# Antibody edits against a Cytophagales DUF3467 domain-containing protein

This site on the DUF3467 domain-containing protein from Cytophagales is mostly helical and highly polar. Acidic side chains lie close to lysines and histidines, so a binder has to accommodate both signs of charge and make up for the water it displaces.

Target: MKVIFKPEGGFGFFPGLNKPLELSCDNLPEPEAHHLQELLNDACFFDLPSQSPESSRGADQKHYTIQVEDNGQAHSVAFSDTDANAALQNLVSYLSKKQQESRSGL

Starting antibody Fv: VH: EVQLVQSGAEVKKPGSSVKVSCKASGYTFTSYEIHWVRQAPGQGLEWIGEIYPPTGSTKYNQKFKDRATLTVDKSTSTAYMELSSLRSEDTAVYYCARLDSYELIYAFDVWGQGTLVTVSS VL: DIQMTQSPSSVSASVGDRVTITCKASQSIRNYLAWYQQKPGKSPKLLIYKANTLQSGVPSRFSDSGSGTDFTLTISSLQPEDFATYFCQQSYSLPYTFGGGTKVEIK

All structures here are predicted, and each outcome is inferred from a model's assessment of the interface, not measured. H: and L: mark the antibody's heavy and light chains, each numbered sequentially. Unprefixed residues, such as histidine H35, belong to the target. Each mutant is made from the best design so far, the incumbent, and compared with it.

## H:E33→Y and H:Y102→S

H:E33 in CDR-H1 grazes H35, and the backbone of H:Y102 in CDR-H3 hydrogen-bonds to K97. With both replaced, predicted binding is reduced, and the starting design stays. The model cannot place this mutant reliably, so contacts do not show which edit is responsible.

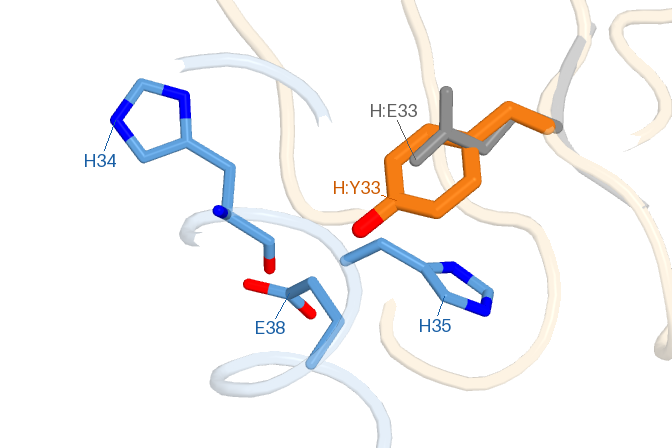
H:E33→Y overlaid on the incumbent's pose near H34, H35 and E38, with the old side chain gray, the new one orange and target residues blue. In every panel, a dashed line is a polar contact in that particular model; the description keeps to bonds found in a majority of the models.

## H:Y52→F

This edit takes the hydroxyl off a CDR-H2 ring that rests against E38. Predicted binding is essentially unchanged, and the edit is not kept. Phenylalanine still meets E38, and H:S57 now packs there too, suggesting that the hydroxyl contributes little.

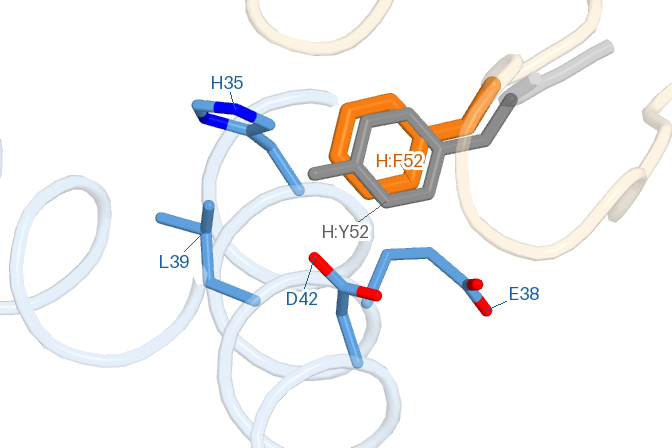
H:Y52→F with H35, E38, L39 and D42.

## L:Y32→R

L:Y32 in CDR-L1 lies against P29. The arginine mutant is expected to be a stronger binder and becomes the incumbent. L:R32 keeps the proline contact and adds a salt bridge to E32, while H:Y106 gains a hydrogen bond to Y94. The new charge pair probably outweighs repulsion from nearby K98.

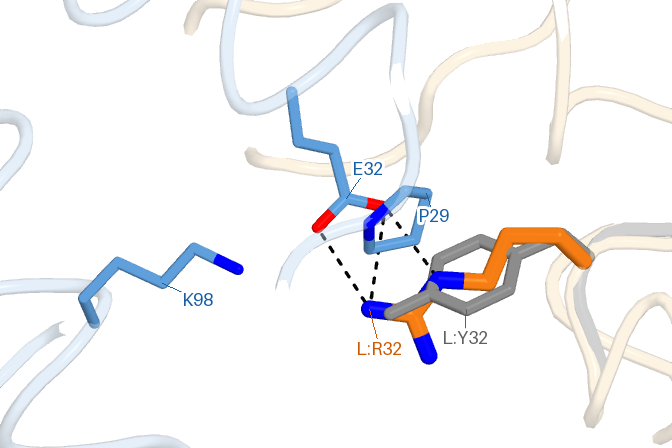
L:Y32→R with P29, E32 and K98.

## H:Y106→W and L:L94→W

H:Y106 in CDR-H3 contacts P31, E32 and H35 and hydrogen-bonds to Y94. L:L94 in CDR-L3 sits against E30 and P31, its backbone bonded to E30. Predicted binding is improved, and both edits carry forward.

H:W106 packs against E32, H35 and Y94, without the hydrogen bond. L:W94 preserves the leucine's contacts and also reaches H34. The broader rings plausibly cover more of the helix, though this mutant cannot separate their contributions.

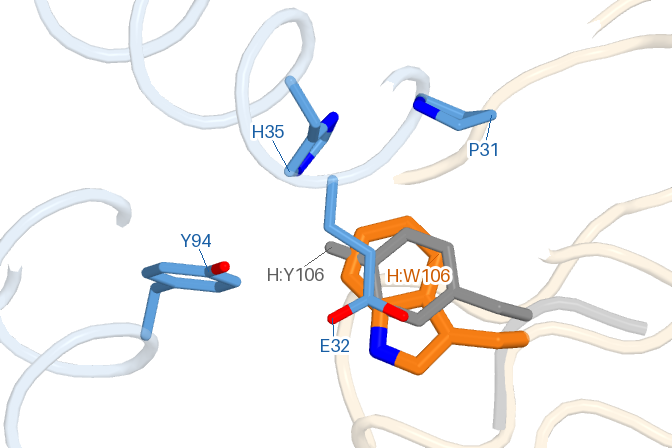
H:Y106→W with P31, E32, H35 and Y94.

## H:E33→Q, H:Y102→W, L:R30→Y and L:W94→S

In the incumbent, hydrogen bonds join H:E33 to H35, the H:Y102 backbone to K97, and L:R30 in CDR-L1 to the N27 backbone. L:W94 covers E30, P31 and H34. By the model, this mutant is far less likely to bind, and it is dropped.

The antibody adopts a different pose, with H:W102 against another patch that includes P53, V77, F79 and L88. H:Q33 only brushes D47 and P49, and neither L:Y30 nor L:S94 holds a lasting contact. Losing the light-chain anchors may contribute, but no edit is isolated.

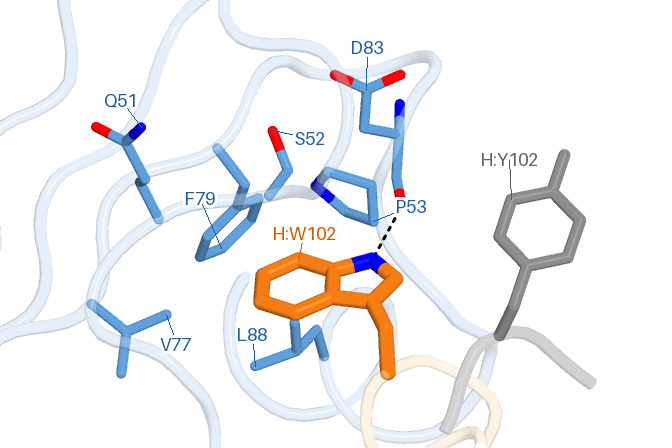
H:Y102→W, with the incumbent overlaid on the mutant's pose, among Q51, S52, P53, V77, F79, D83 and L88.

## H:Y102→S, H:W106→H, L:T53→I and L:W94→L

H:Y102 bonds to K97 through its backbone, H:W106 meets E32, H35 and Y94, and L:W94 spans E30, P31 and H34. L:T53 in CDR-L2 has no consistent partner. Predicted binding is greatly reduced, so the incumbent stands. No dependable pose emerges; shrinking both tryptophans is one possible cause.

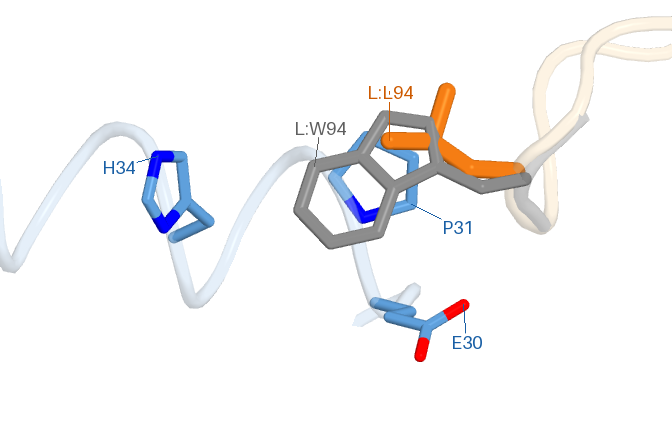
L:W94→L overlaid on the incumbent's pose near E30, P31 and H34.

## L:Y92→F

L:Y92 in CDR-L3 rests on P29 and shares a backbone-to-backbone hydrogen bond with E30. The mutant is more likely to bind, by the model, and takes over as incumbent.

L:F92 stays on P29, but its bond to E30 disappears, as does that of L:S93. On the heavy chain, H:S31 and H:Y102 gain hydrogen bonds to N90 and S93 respectively, and H:E33 packs against H35. The benefit may come from this wider adjustment, since the local contacts do not explain it.

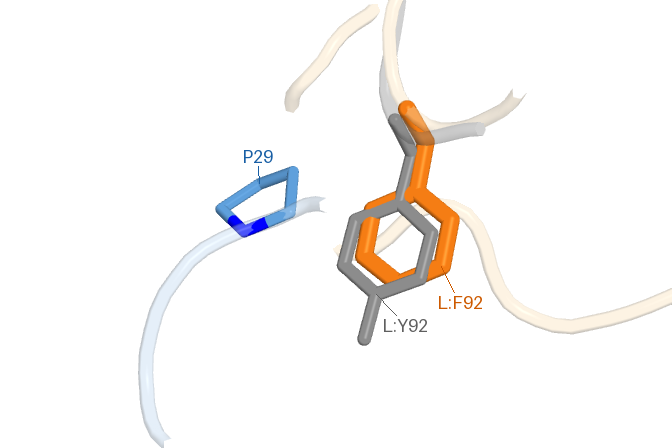
L:Y92→F beside P29.

## L:W94→N

L:W94 lies across E30, P31 and H34. With asparagine there, the antibody is expected to be a weaker binder, so tryptophan stays. Hydrogen bonds to E30 return at L:F92, L:S93 and L:N94, but the ring's packing is gone, along with the bonds from H:S57 to H34 and H:Y102 to S93. Broad coverage appears to matter more here than bonding to E30.

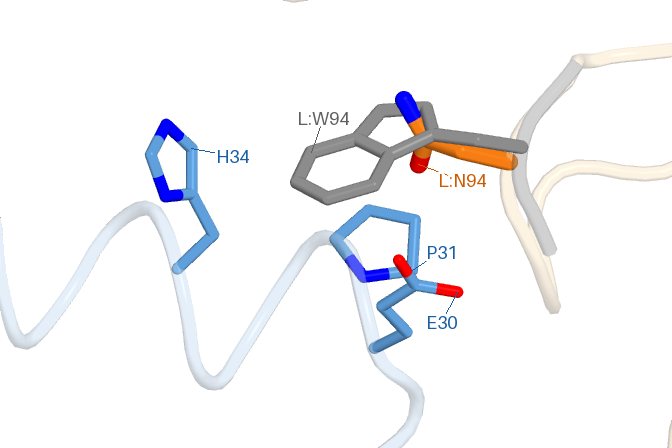
L:W94→N with E30, P31 and H34.

## H:W106→Y

This edit restores tyrosine where tryptophan touches E32, H35 and Y94. Predicted binding is reduced, and H:W106 is retained. Tyrosine contacts E32 and hydrogen-bonds to H35 but no longer packs against H35 or Y94. Elsewhere, L:R32 gains a salt bridge to E101, while CDR-H2 loses its contacts with D42. The larger indole probably bridges the two helices better.

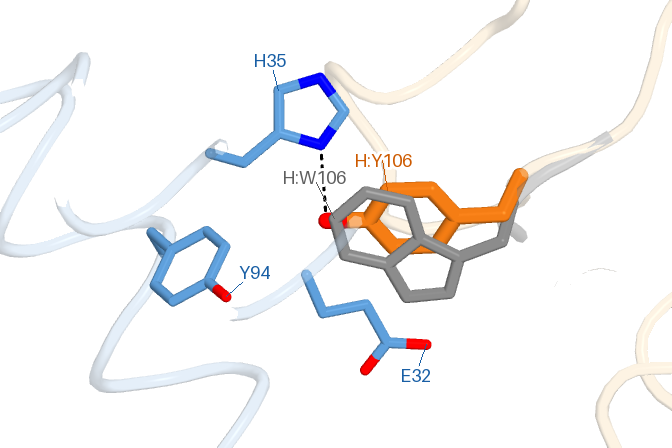
H:W106→Y with E32, H35 and Y94.

## H:Y52→F, H:S101→T, H:L104→Y and L:F92→Y

H:Y52 touches H35 and E38, and L:F92 touches P29. In CDR-H3, H:S101 hydrogen-bonds to H35, while H:L104 lies against Y94, K97 and K98. Together the edits improve predicted binding, and all pass into the incumbent.

H:Y104 keeps the leucine's partners, extends to E32 and E101, and hydrogen-bonds to E32. H:F52 adds L39, whereas H:T101 and L:Y92 keep their predecessors' contacts. H:Y104 is a plausible contributor, with a ring for the lysines' hydrocarbon stems and a hydroxyl for the carboxylate, but the gain belongs to the whole set.

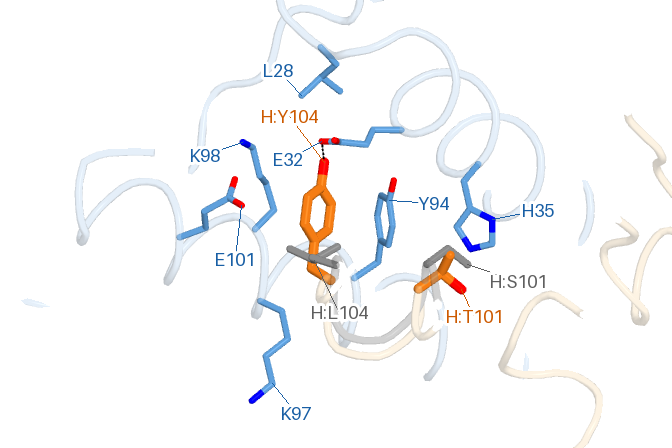
H:L104→Y and H:S101→T with L28, E32, H35, Y94, K97, K98 and E101.

## L:Y92→L

Leucine replaces the ring resting on P29. This mutant is expected to be a much weaker binder and is discarded. Its pose is too uncertain to interpret, but aromatic faces generally stack well on proline, and a branched side chain may be a poor substitute.

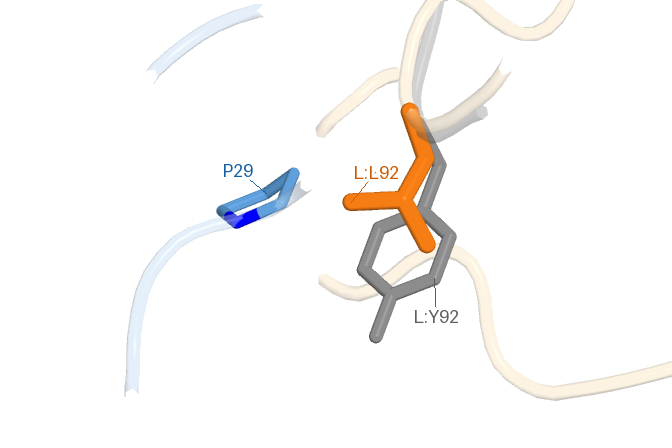
L:Y92→L overlaid on the incumbent's pose beside P29.

## H:Y102→E and L:R30→Q

H:Y102 now packs against N90 and S93, its backbone bonded to S93, and L:R30 bonds to the N27 backbone. Predicted binding is sharply reduced, and neither edit is kept.

H:E102 hydrogen-bonds to S93 without the ring's packing, and L:Q30 merely skims P29. Either loss could be responsible, and a new salt bridge from H:E103 to K97 apparently does not compensate.

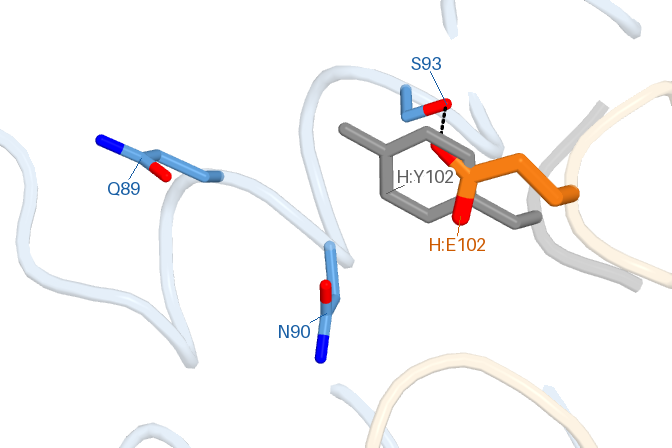
H:Y102→E with Q89, N90 and S93.

## H:Y104→R

H:Y104 hydrogen-bonds to E32 and sits among Y94, K97, K98 and E101. The model makes the arginine mutant far less likely to bind, leaving the incumbent in place. There is no trustworthy pose to inspect. A positive charge may be unwelcome beside the lysines, despite the neighboring glutamates.

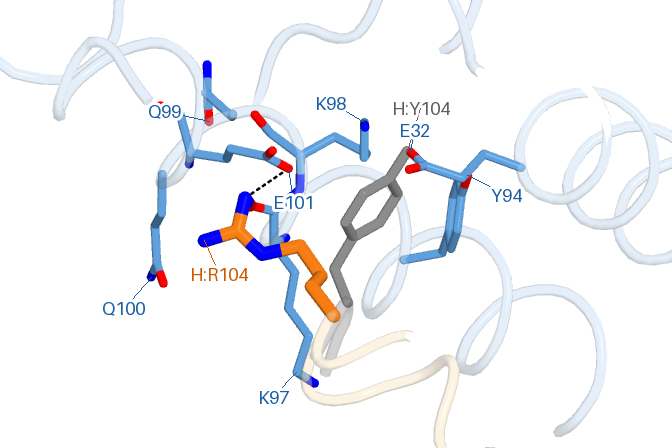
H:Y104→R overlaid on the incumbent's pose near E32, Y94 and K97 through E101.

## L:Y92→F alongside H:F52, H:T101 and H:Y104

The ring on P29 loses its hydroxyl again, now with a different heavy chain. Predicted binding is about the same, so tyrosine remains. Phenylalanine makes the same contact, and its earlier advantage seems to depend on the surrounding sequence.

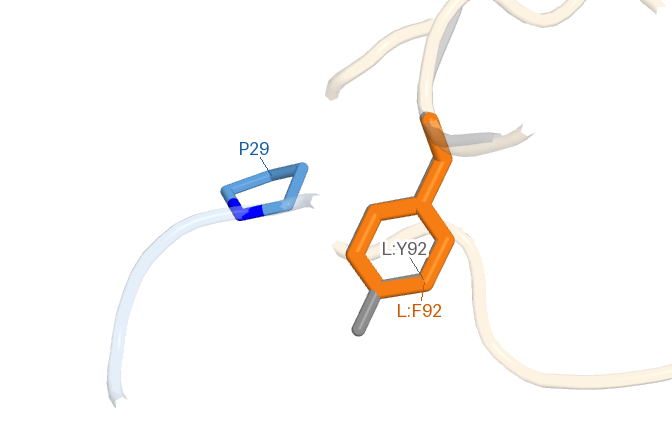
L:Y92→F with P29.

## H:Y104→W and L:R30→K

H:Y104 hydrogen-bonds to E32 from its place beside Y94 and the lysines, while L:R30 reaches the N27 backbone. The mutant is expected to be a far weaker binder and is set aside.

H:W104 packs against the same residues but lacks the bond to E32, and L:K30 finds no stable partner. The salt bridge from L:R32 to E101 also goes, as do backbone bonds to N90 and S93. These conservative-looking edits may disturb precise polar geometry, though their separate effects are unknown.

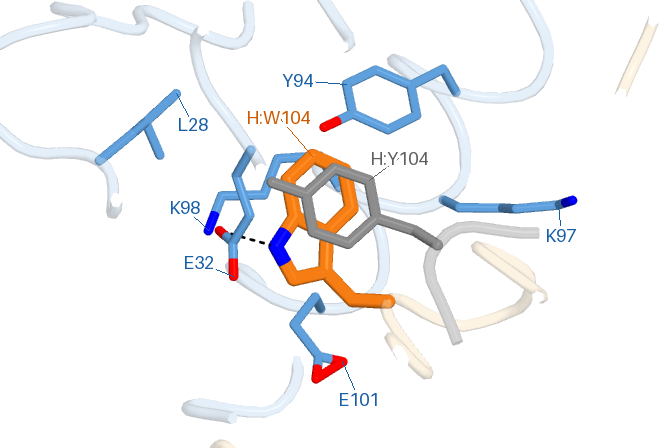
H:Y104→W with L28, E32, Y94, K97, K98 and E101.

## The resulting design

The best design of the series carries H:Y52→F, H:S101→T, H:L104→Y, H:Y106→W, L:Y32→R and L:L94→W. It is expected to be a far stronger binder than the start, and its interface is modelled with confidence.

Final sequence: VH: EVQLVQSGAEVKKPGSSVKVSCKASGYTFTSYEIHWVRQAPGQGLEWIGEIFPPTGSTKYNQKFKDRATLTVDKSTSTAYMELSSLRSEDTAVYYCARLDTYEYIWAFDVWGQGTLVTVSS VL: DIQMTQSPSSVSASVGDRVTITCKASQSIRNRLAWYQQKPGKSPKLLIYKANTLQSGVPSRFSDSGSGTDFTLTISSLQPEDFATYFCQQSYSWPYTFGGGTKVEIK

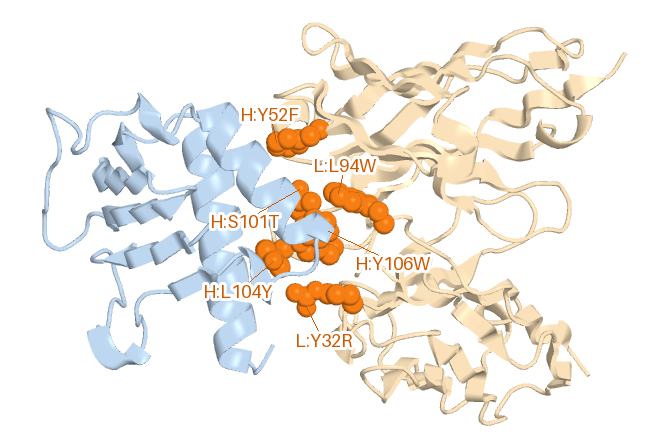
The whole final complex, with the target pale blue, the antibody pale orange and side chains that differ from the start as orange spheres.

## What this target wants

The predictions favor broad aromatic side chains over this polar surface: L:W94 across E30, P31 and H34, H:W106 between H35 and Y94, and tyrosine or phenylalanine at L:92 on P29. They also favor arginine at L:32, which in the final model pairs with E32 and joins L:K50 at E101.

Other preferences rest partly or wholly on combined edits. H:Y104 offers both packing and a hydrogen bond to E32, H:Y102 covers N90 and S93, and L:R30 reaches N27. Either tyrosine or phenylalanine serves at H:52.

The predictions argue against shrinking the tryptophans, placing leucine at L:92 or putting arginine beside the lysines at H:104. Every mutant that replaces H:Y102 or L:R30 also has reduced predicted binding, so both are best retained, although neither is tested alone.